# A minibinder against a PadR-family transcription regulator

The target is a protein from Lachnospiraceae that contains the N-terminal domain of a PadR transcription regulator. The sequence used here may cover only one domain of it.

Target sequence: MKKAVIEMLILKLLSESDMYGYQITQEFKKRSNQQFTVLEGSMYPILYRLADMGCISFYEKKTGVRKTRVYYHIEKLGSERLEEMKEEFYHAVEVAGFLLESKEGECIGEPGAKLGGI

The binder is a 91-residue minibinder with this starting sequence: PEVDDLDDAVLERAKKIAYPTVTKDNFGDPNAVLQFDTTVTDANGRVFTFLIIIIRDGDIIVIMIFAIDEDGNPIQVYFDKFPWSEDNDHQ

Computed backbone of the complex, before any changes:
């Protein structure tokens, strides 16, 4: 899975509620029926890059005597970025689907053109 | 052992394992990631397993330490964020 797609999916999960890092990994597994996993070593660099960009913030919460969770929270900029990324992604899938199935002389969006399946 | 049983001395030993890895050899790349497990045994002989993740994001180092519970879940017990310094290579 490309880094940009993982960023979009992290922002999507956080748009629903604040989550701690392990929770994010478990949501990817659960919602994908184990078909999508993100390793901690891949996920945490992405989270802190998103925080550096202002798309998310994080805070510590004590959840037990020696348990400290770092929760991630989507910011307004992150929500705006998420909507842009979703539009870009669906458009890219639409164009790619057309190109994969197109024949010489066909042009997307013109009469007679076929849209590739999604 | 339970993560709630982890005392300050055990956590400090895990931190003393993590911080010295922040060197130019390991983190000269502004996108470097270092991840490893380690164990610490307390005064009562209980063995705690830690997952340590350290990243460099440009000019910033992030250290995360997770204690691994009985079920294998990583429970975060420590977080630090500080500027990258090339002077660490003098270590």
């Amino acid at each position: 899975m490309k880094k940009a797609v993982i960023e979009m999916l992290i922002l999507k999960l956080l748009s629903e509620s604040d989550m701690y890092g392990y929770q994010i990994t478990q949501e990817f597994k659960k919602r994908s029926n184990q078909q999508f996993t993100v390793l901690e070593g891949s996920m945490y660099p992405i989270l802190y890059r998103l925080a550096d960009m202002g798309c998310i913030s994080f805070y510590e919460k004590k959840t037990g005597v020696r348990k400290t969770r770092v929760y991630y929270h989507i910011e307004k900029l992150g929500s705006e970025r998420l909507e842009e990324m979703k539009e870009e992604f669906y458009h890219a899938v639409e164009v790619a689907g057309f190109l994969l199935e197109s024949k010489e002389g066909e042009c997307i969006g013109e009469p007679g053109a076929k849209l590739g399946g999604i | 052992p339970e993560v709630d049983d982890l005392d300050d001395a055990v956590l400090e030993r895990a931190k003393k394992i993590a911080y010295p890895t922040v060197t130019k050899d390991n983190f000269g790349d502004p996108n470097a990631v270092l991840q490893f497990d380690t164990t610490v045994t307390d005064a009562n002989g209980r063995v705690f397993t830690f997952l340590i993740i350290i990243i460099r994001d440009g000019d910033i180092i992030v250290i995360m330490i997770f204690a691994i519970d009985e079920d294998g879940n990583p429970i975060q017990v420590y977080f630090d964020k500080f500027p990258w310094s090339e002077d660490n290579d003098h270590q």

The site on the target has two parts. One is a helical surface, where Y22, G41, Y44, P45 and Y48 lie alongside the charged E40 and R49. The other is a loop from T63 to K67 that leads into a strand bearing T68, R69 and V70. The binder lays its strands across the helical surface, while its fourth strand and N-terminal segment reach the target's strand and loop.

All structures and effects on binding described here are computed predictions, with none measured. Each mutant is compared with the parent, meaning the best design up to that point.

## The central strands over target Y44

The first replacement is F66L, on the binder's third strand, where the phenylalanine rests against target Y44. When introduced into this binder, it is predicted to impair binding, and F66 stays. The mutant cannot be placed reliably on the target, so its contacts are unknown. Leucine is still hydrophobic, but it probably matches the tyrosine less well than a flat aromatic ring does.

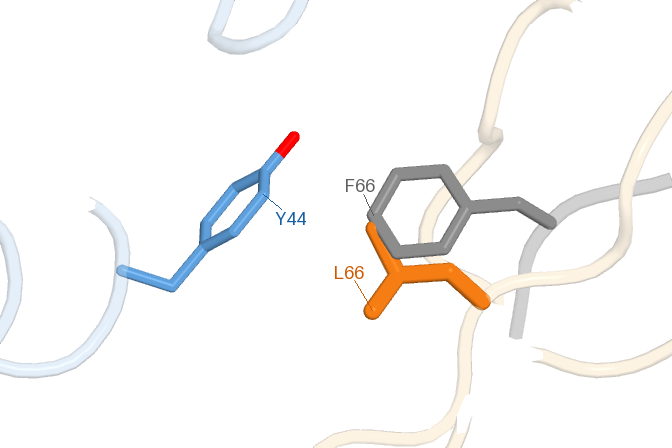
Binder F66L beside target Y44, with the old side chain in gray, the new one in orange and target residues in blue. The close-ups each come from a single predicted structure, whose polar contacts are dashed; the text counts only contacts that most of the models share.

On the second strand, I53T replaces an isoleucine that touches target E40 and Y44. Introducing it lowers the binder's predicted affinity, and the parent is kept. No dependable arrangement of the complex emerges. Threonine is branched like isoleucine but smaller and more polar, so it likely offers the target's tyrosine less nonpolar surface.

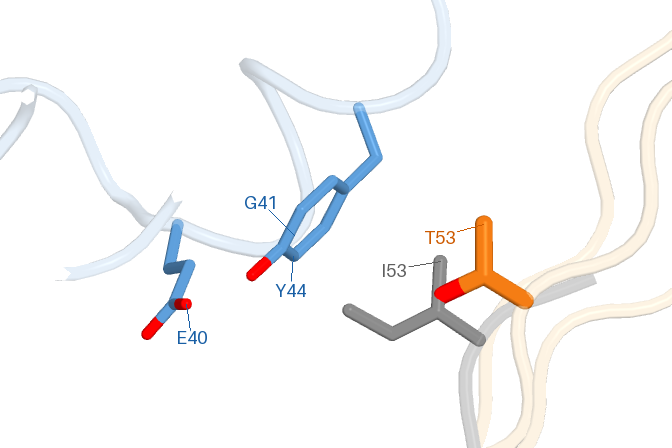
Binder I53T with target E40, G41 and Y44.

## The outer strands and the N-terminal loop

Q76L alters the fourth strand. There the glutamine pairs its backbone with that of target T68, donates or accepts a hydrogen bond at the backbone of target V70, and lies against that valine. The mutant is expected to be a poorer binder than the parent and is set aside. Its position on the target is uncertain. Leucine could in principle keep the backbone pairing, so the loss of the polar amide is one plausible cause.

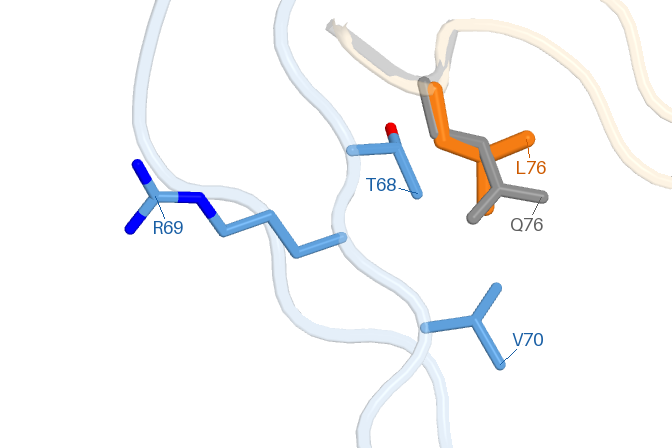
Binder Q76L, laid onto the parent's pose, with target T68, R69 and V70.

V33A trims a first-strand valine that sits against target P45. The computed verdict is an impaired binder, so the valine remains. The prediction settles on no clear binding mode. Alanine may simply be too short to reach the target's helix from this strand.

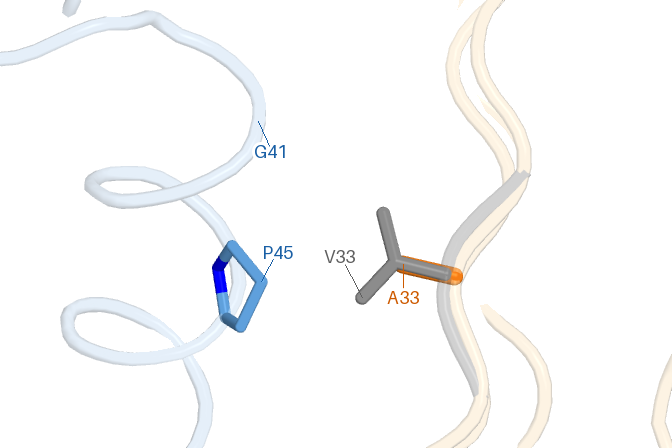
Binder V33A, superimposed on the parent's pose, with target G41 and P45.

Back on the fourth strand, K81M replaces a lysine that only grazes target F58. With the parent as the baseline, it lowers modelled affinity and is not kept. The mutant has no trustworthy placement, and the lysine's faint contact does not explain the result.

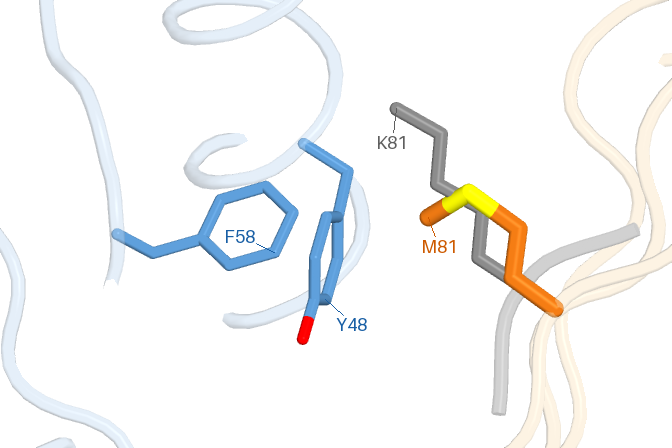
Binder K81M with target Y48 and F58.

L6D falls in the binder's N-terminal loop, where the leucine leans on target R66 and hydrogen-bonds to it through the backbone. Given this replacement, the binder is expected to bind worse, so L6 is retained. The complex is too uncertain to show new contacts. An acid beside arginine might seem attractive, but binder D8 already forms a salt bridge with target R66, and the leucine's nonpolar contact may be worth more than another charge.

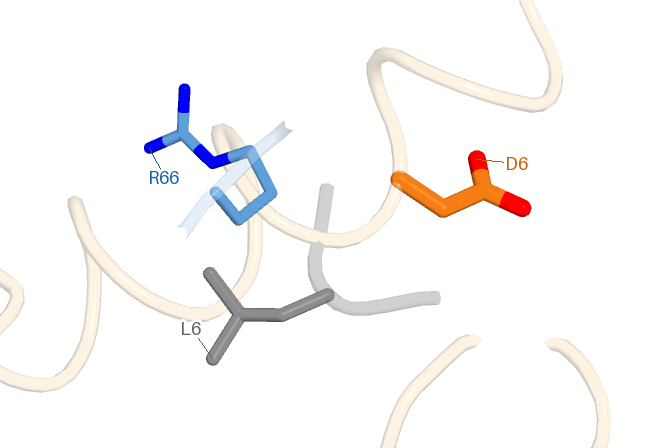
Binder L6D, laid onto the parent's pose, beside target R66.

## The patch formed by target Y44, P45 and Y48

I55F changes a second-strand isoleucine that contacts target P45 and Y48. In this binder, the replacement is predicted to improve binding greatly, and the mutant becomes the parent. The phenylalanine keeps both contacts and also reaches target Y44. Aromatic rings pack well against tyrosine and proline, so the broader side chain probably fills this patch more completely.

The rest of the interface adjusts as well. Binder D4 now touches target V65 and hydrogen-bonds to the backbone of target V65 and R66. Binder V33 loses its contact with target P45, and binder M64 and F79 lose theirs with target Y48. The benefit may therefore include a change in how the whole binder sits.

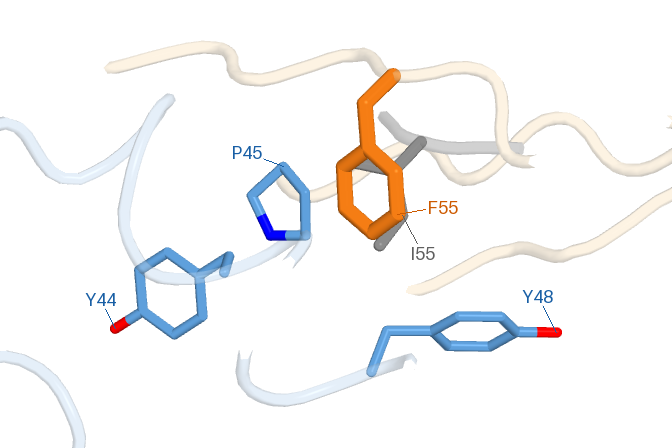
Binder I55F with target Y44, P45 and Y48.

F55V puts a small branched residue in place of the ring that now spans target Y44, P45 and Y48. Introducing it sharply lowers predicted affinity, and F55 stays. The mutant finds no convincing seat on the target. Since both valine and isoleucine fare worse than phenylalanine, the patch seems to need size and ring shape as well as hydrophobicity.

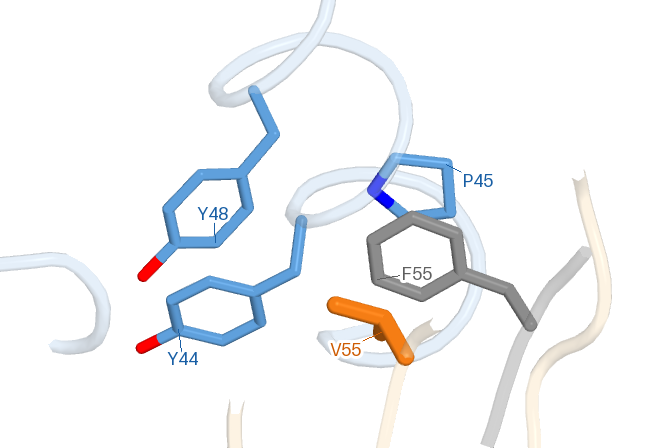
Binder F55V with target Y44, P45 and Y48.

F55E exchanges the same ring, with its contacts to the target's tyrosines and proline, for an acid. This mutant is expected to be a far poorer binder than the parent and is dropped. Its binding mode is again unresolved. A carboxylate is costly to remove from water, and this largely nonpolar patch likely offers little in return.

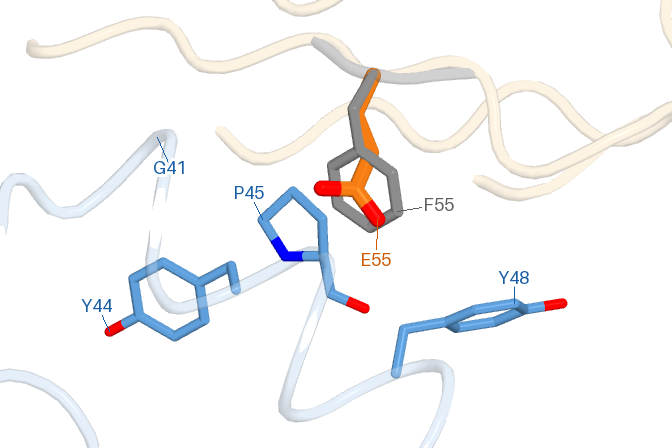
Binder F55E, overlaid on the parent's pose, with target G41, Y44, P45 and Y48.

## The first strand and the loop beyond it

V33E revisits the first-strand valine, which in the current parent lies against target G41. The predicted verdict is an impaired binder, and the parent is unchanged. The glutamate forms a salt bridge with target K3 and touches target P45, but binder D4 loses its packing against target V65 and its hydrogen bond to the backbone of target R66. The new ion pair may not repay those losses and the cost of partly burying a charge. Taken with V33A, this suggests that a nonpolar side chain of about valine's size suits the position.

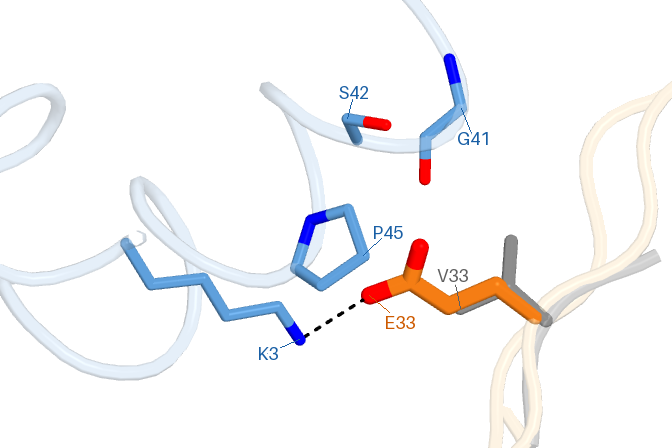
Binder V33E with target K3, G41, S42 and P45.

Q35N shortens a glutamine on the same strand that hydrogen-bonds to the backbone of target G41. Relative to the parent, it lowers computed affinity by a large margin, so Q35 is kept. The asparagine hardly reaches the glycine, and the hydrogen bond is gone. Glycine leaves a helix backbone unusually accessible, but an amide held on a chain one methylene shorter apparently cannot take advantage of it.

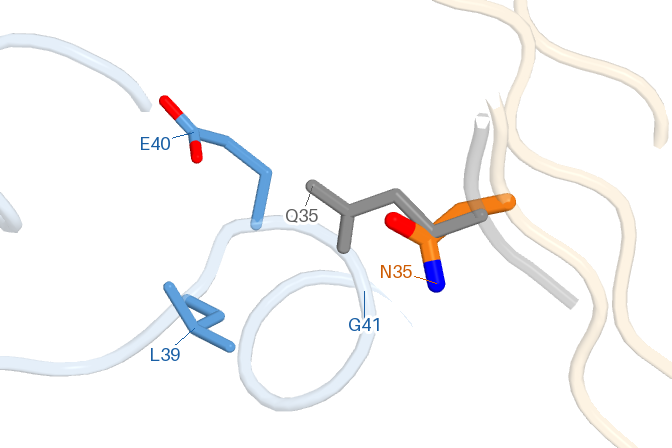
Binder Q35N with target L39, E40 and G41.

N44D lies in a binder loop, where the asparagine has no lasting contact with the target. If the binder is given this replacement, it is expected to bind about as well as before, and the parent stands. The aspartate makes no consistent contact either, although binder D4 ceases to touch target V65. The position is probably too far from the interface for its charge to matter much.

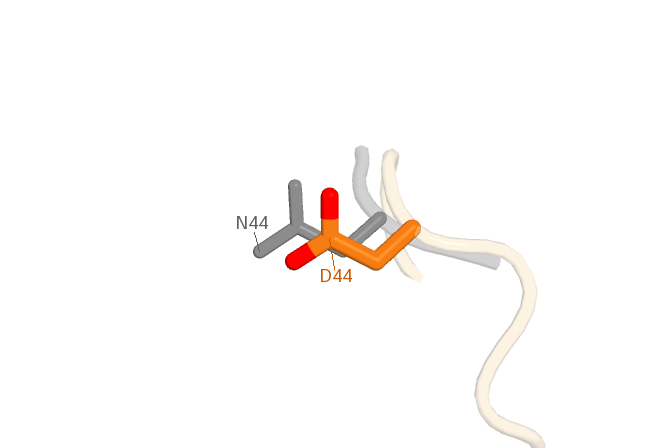
Binder N44D, with no target residue close enough to be drawn.

## Around target E40 and Y44

L51R replaces a second-strand leucine that rests against target E40. When introduced into this binder, it improves predicted binding, and it joins F55 in the new parent. The arginine forms a salt bridge with target E40. The likely reason for the gain is that an acid with a nonpolar neighbor now has a complementary charge, with no contacts given up elsewhere.

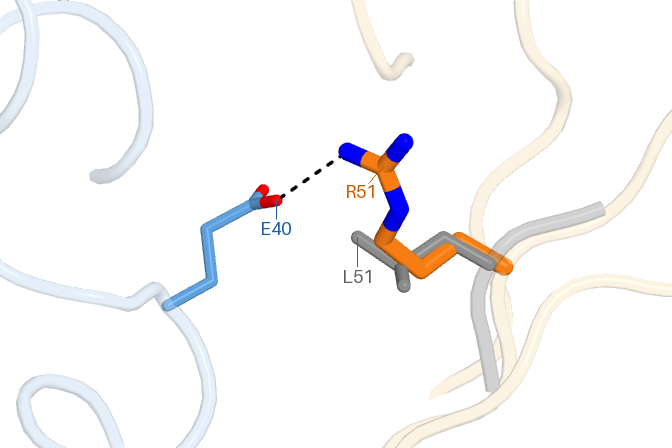
Binder L51R beside target E40.

F66W enlarges the third-strand ring that lies on target Y44. Introducing it lowers modelled affinity, and phenylalanine is again retained. The tryptophan still meets target Y44, and binder I53 gains a contact with target G41. At the N-terminus, however, binder E2 loses a salt bridge with target K67, while binder D4 loses its contact with target G64 and its hydrogen bond to the backbone of target R66. The bulkier ring may shift the binder enough to loosen its hold on that loop. With leucine also disfavored, the position appears to select for both shape and size.

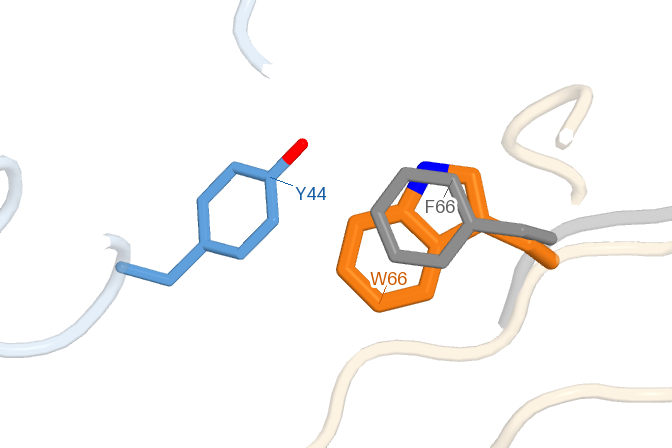
Binder F66W beside target Y44.

I53V removes a single carbon from the isoleucine that touches target E40 and Y44. The mutant is predicted to be a poorer binder than the parent and is not carried forward. Valine keeps the contact with target E40 but no longer reaches target Y44. This agrees with I53T and suggests that the full length of isoleucine is needed to meet the tyrosine.

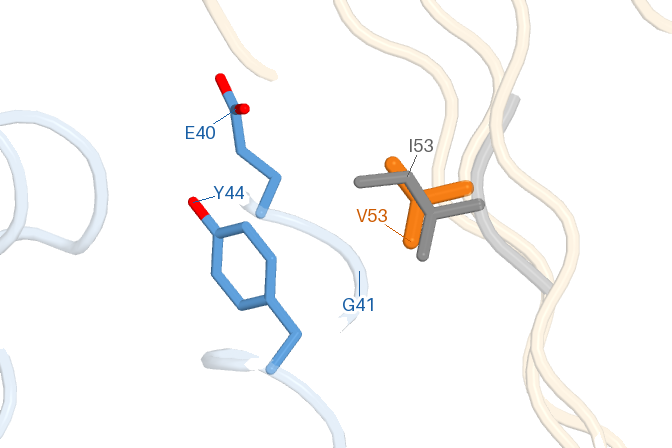
Binder I53V with target E40, G41 and Y44.

## The fourth strand beside target K67 and R69

I75F changes a fourth-strand isoleucine that lies against target K67. With the parent as the baseline, it raises predicted affinity and is adopted. The phenylalanine contacts both K67 and R69 of the target. The backbone hydrogen bond between binder Q76 and target T68, also seen in the starting design, is regained, while binder N73 no longer packs against target Y22. Lysine and arginine have long hydrocarbon stems that can support an aromatic ring, and such packing may steady the pairing of the two strands.

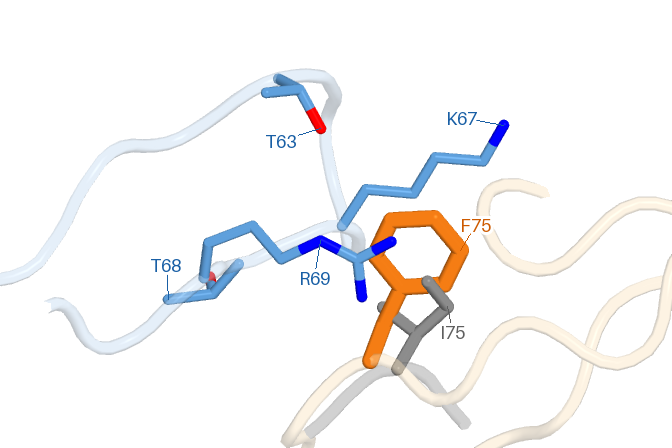
Binder I75F with target T63, K67, T68 and R69.

## The interface as a whole

The best design of the series carries I55F, L51R and I75F, and it is predicted to bind far better than the starting design. Its interface is modelled with confidence.

Final sequence: PEVDDLDDAVLERAKKIAYPTVTKDNFGDPNAVLQFDTTVTDANGRVFTFRIIIFRDGDIIVIMIFAIDEDGNPFQVYFDKFPWSEDNDHQ

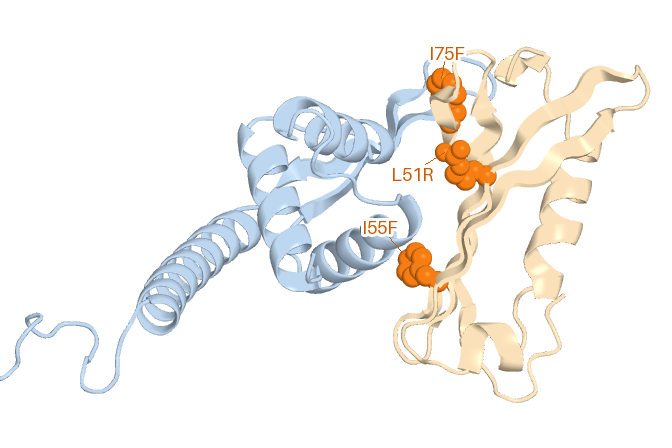
The whole final complex, with the target in pale blue, the binder in pale orange and the side chains that differ from the start as orange spheres.

Over the target's Y44, P45 and Y48, the predictions favor a closely fitted nonpolar surface. Phenylalanine at binder position 55 has the largest effect, supported by isoleucine at 53 and phenylalanine at 66. At the edge of that patch they favor arginine at 51 opposite target E40, valine at 33, and a glutamine at 35 long enough to reach the backbone of target G41.

Along the target's loop and strand, the predictions favor phenylalanine at binder position 75, glutamine at 76 and leucine at 6. Binder D4 and D8 also hold the loop in the final model, though neither is varied in this series. Lysine is preferred to methionine at binder position 81, for reasons that remain unclear.

The changes to avoid, by the same predictions, are smaller side chains at binder positions 33, 35, 53, 55 and 66, tryptophan at 66, leucine at 76, and acids at 6, 33 and 55. A new contact is best judged against the whole interface, since a gain on the helical surface can come with a loss at the target's loop.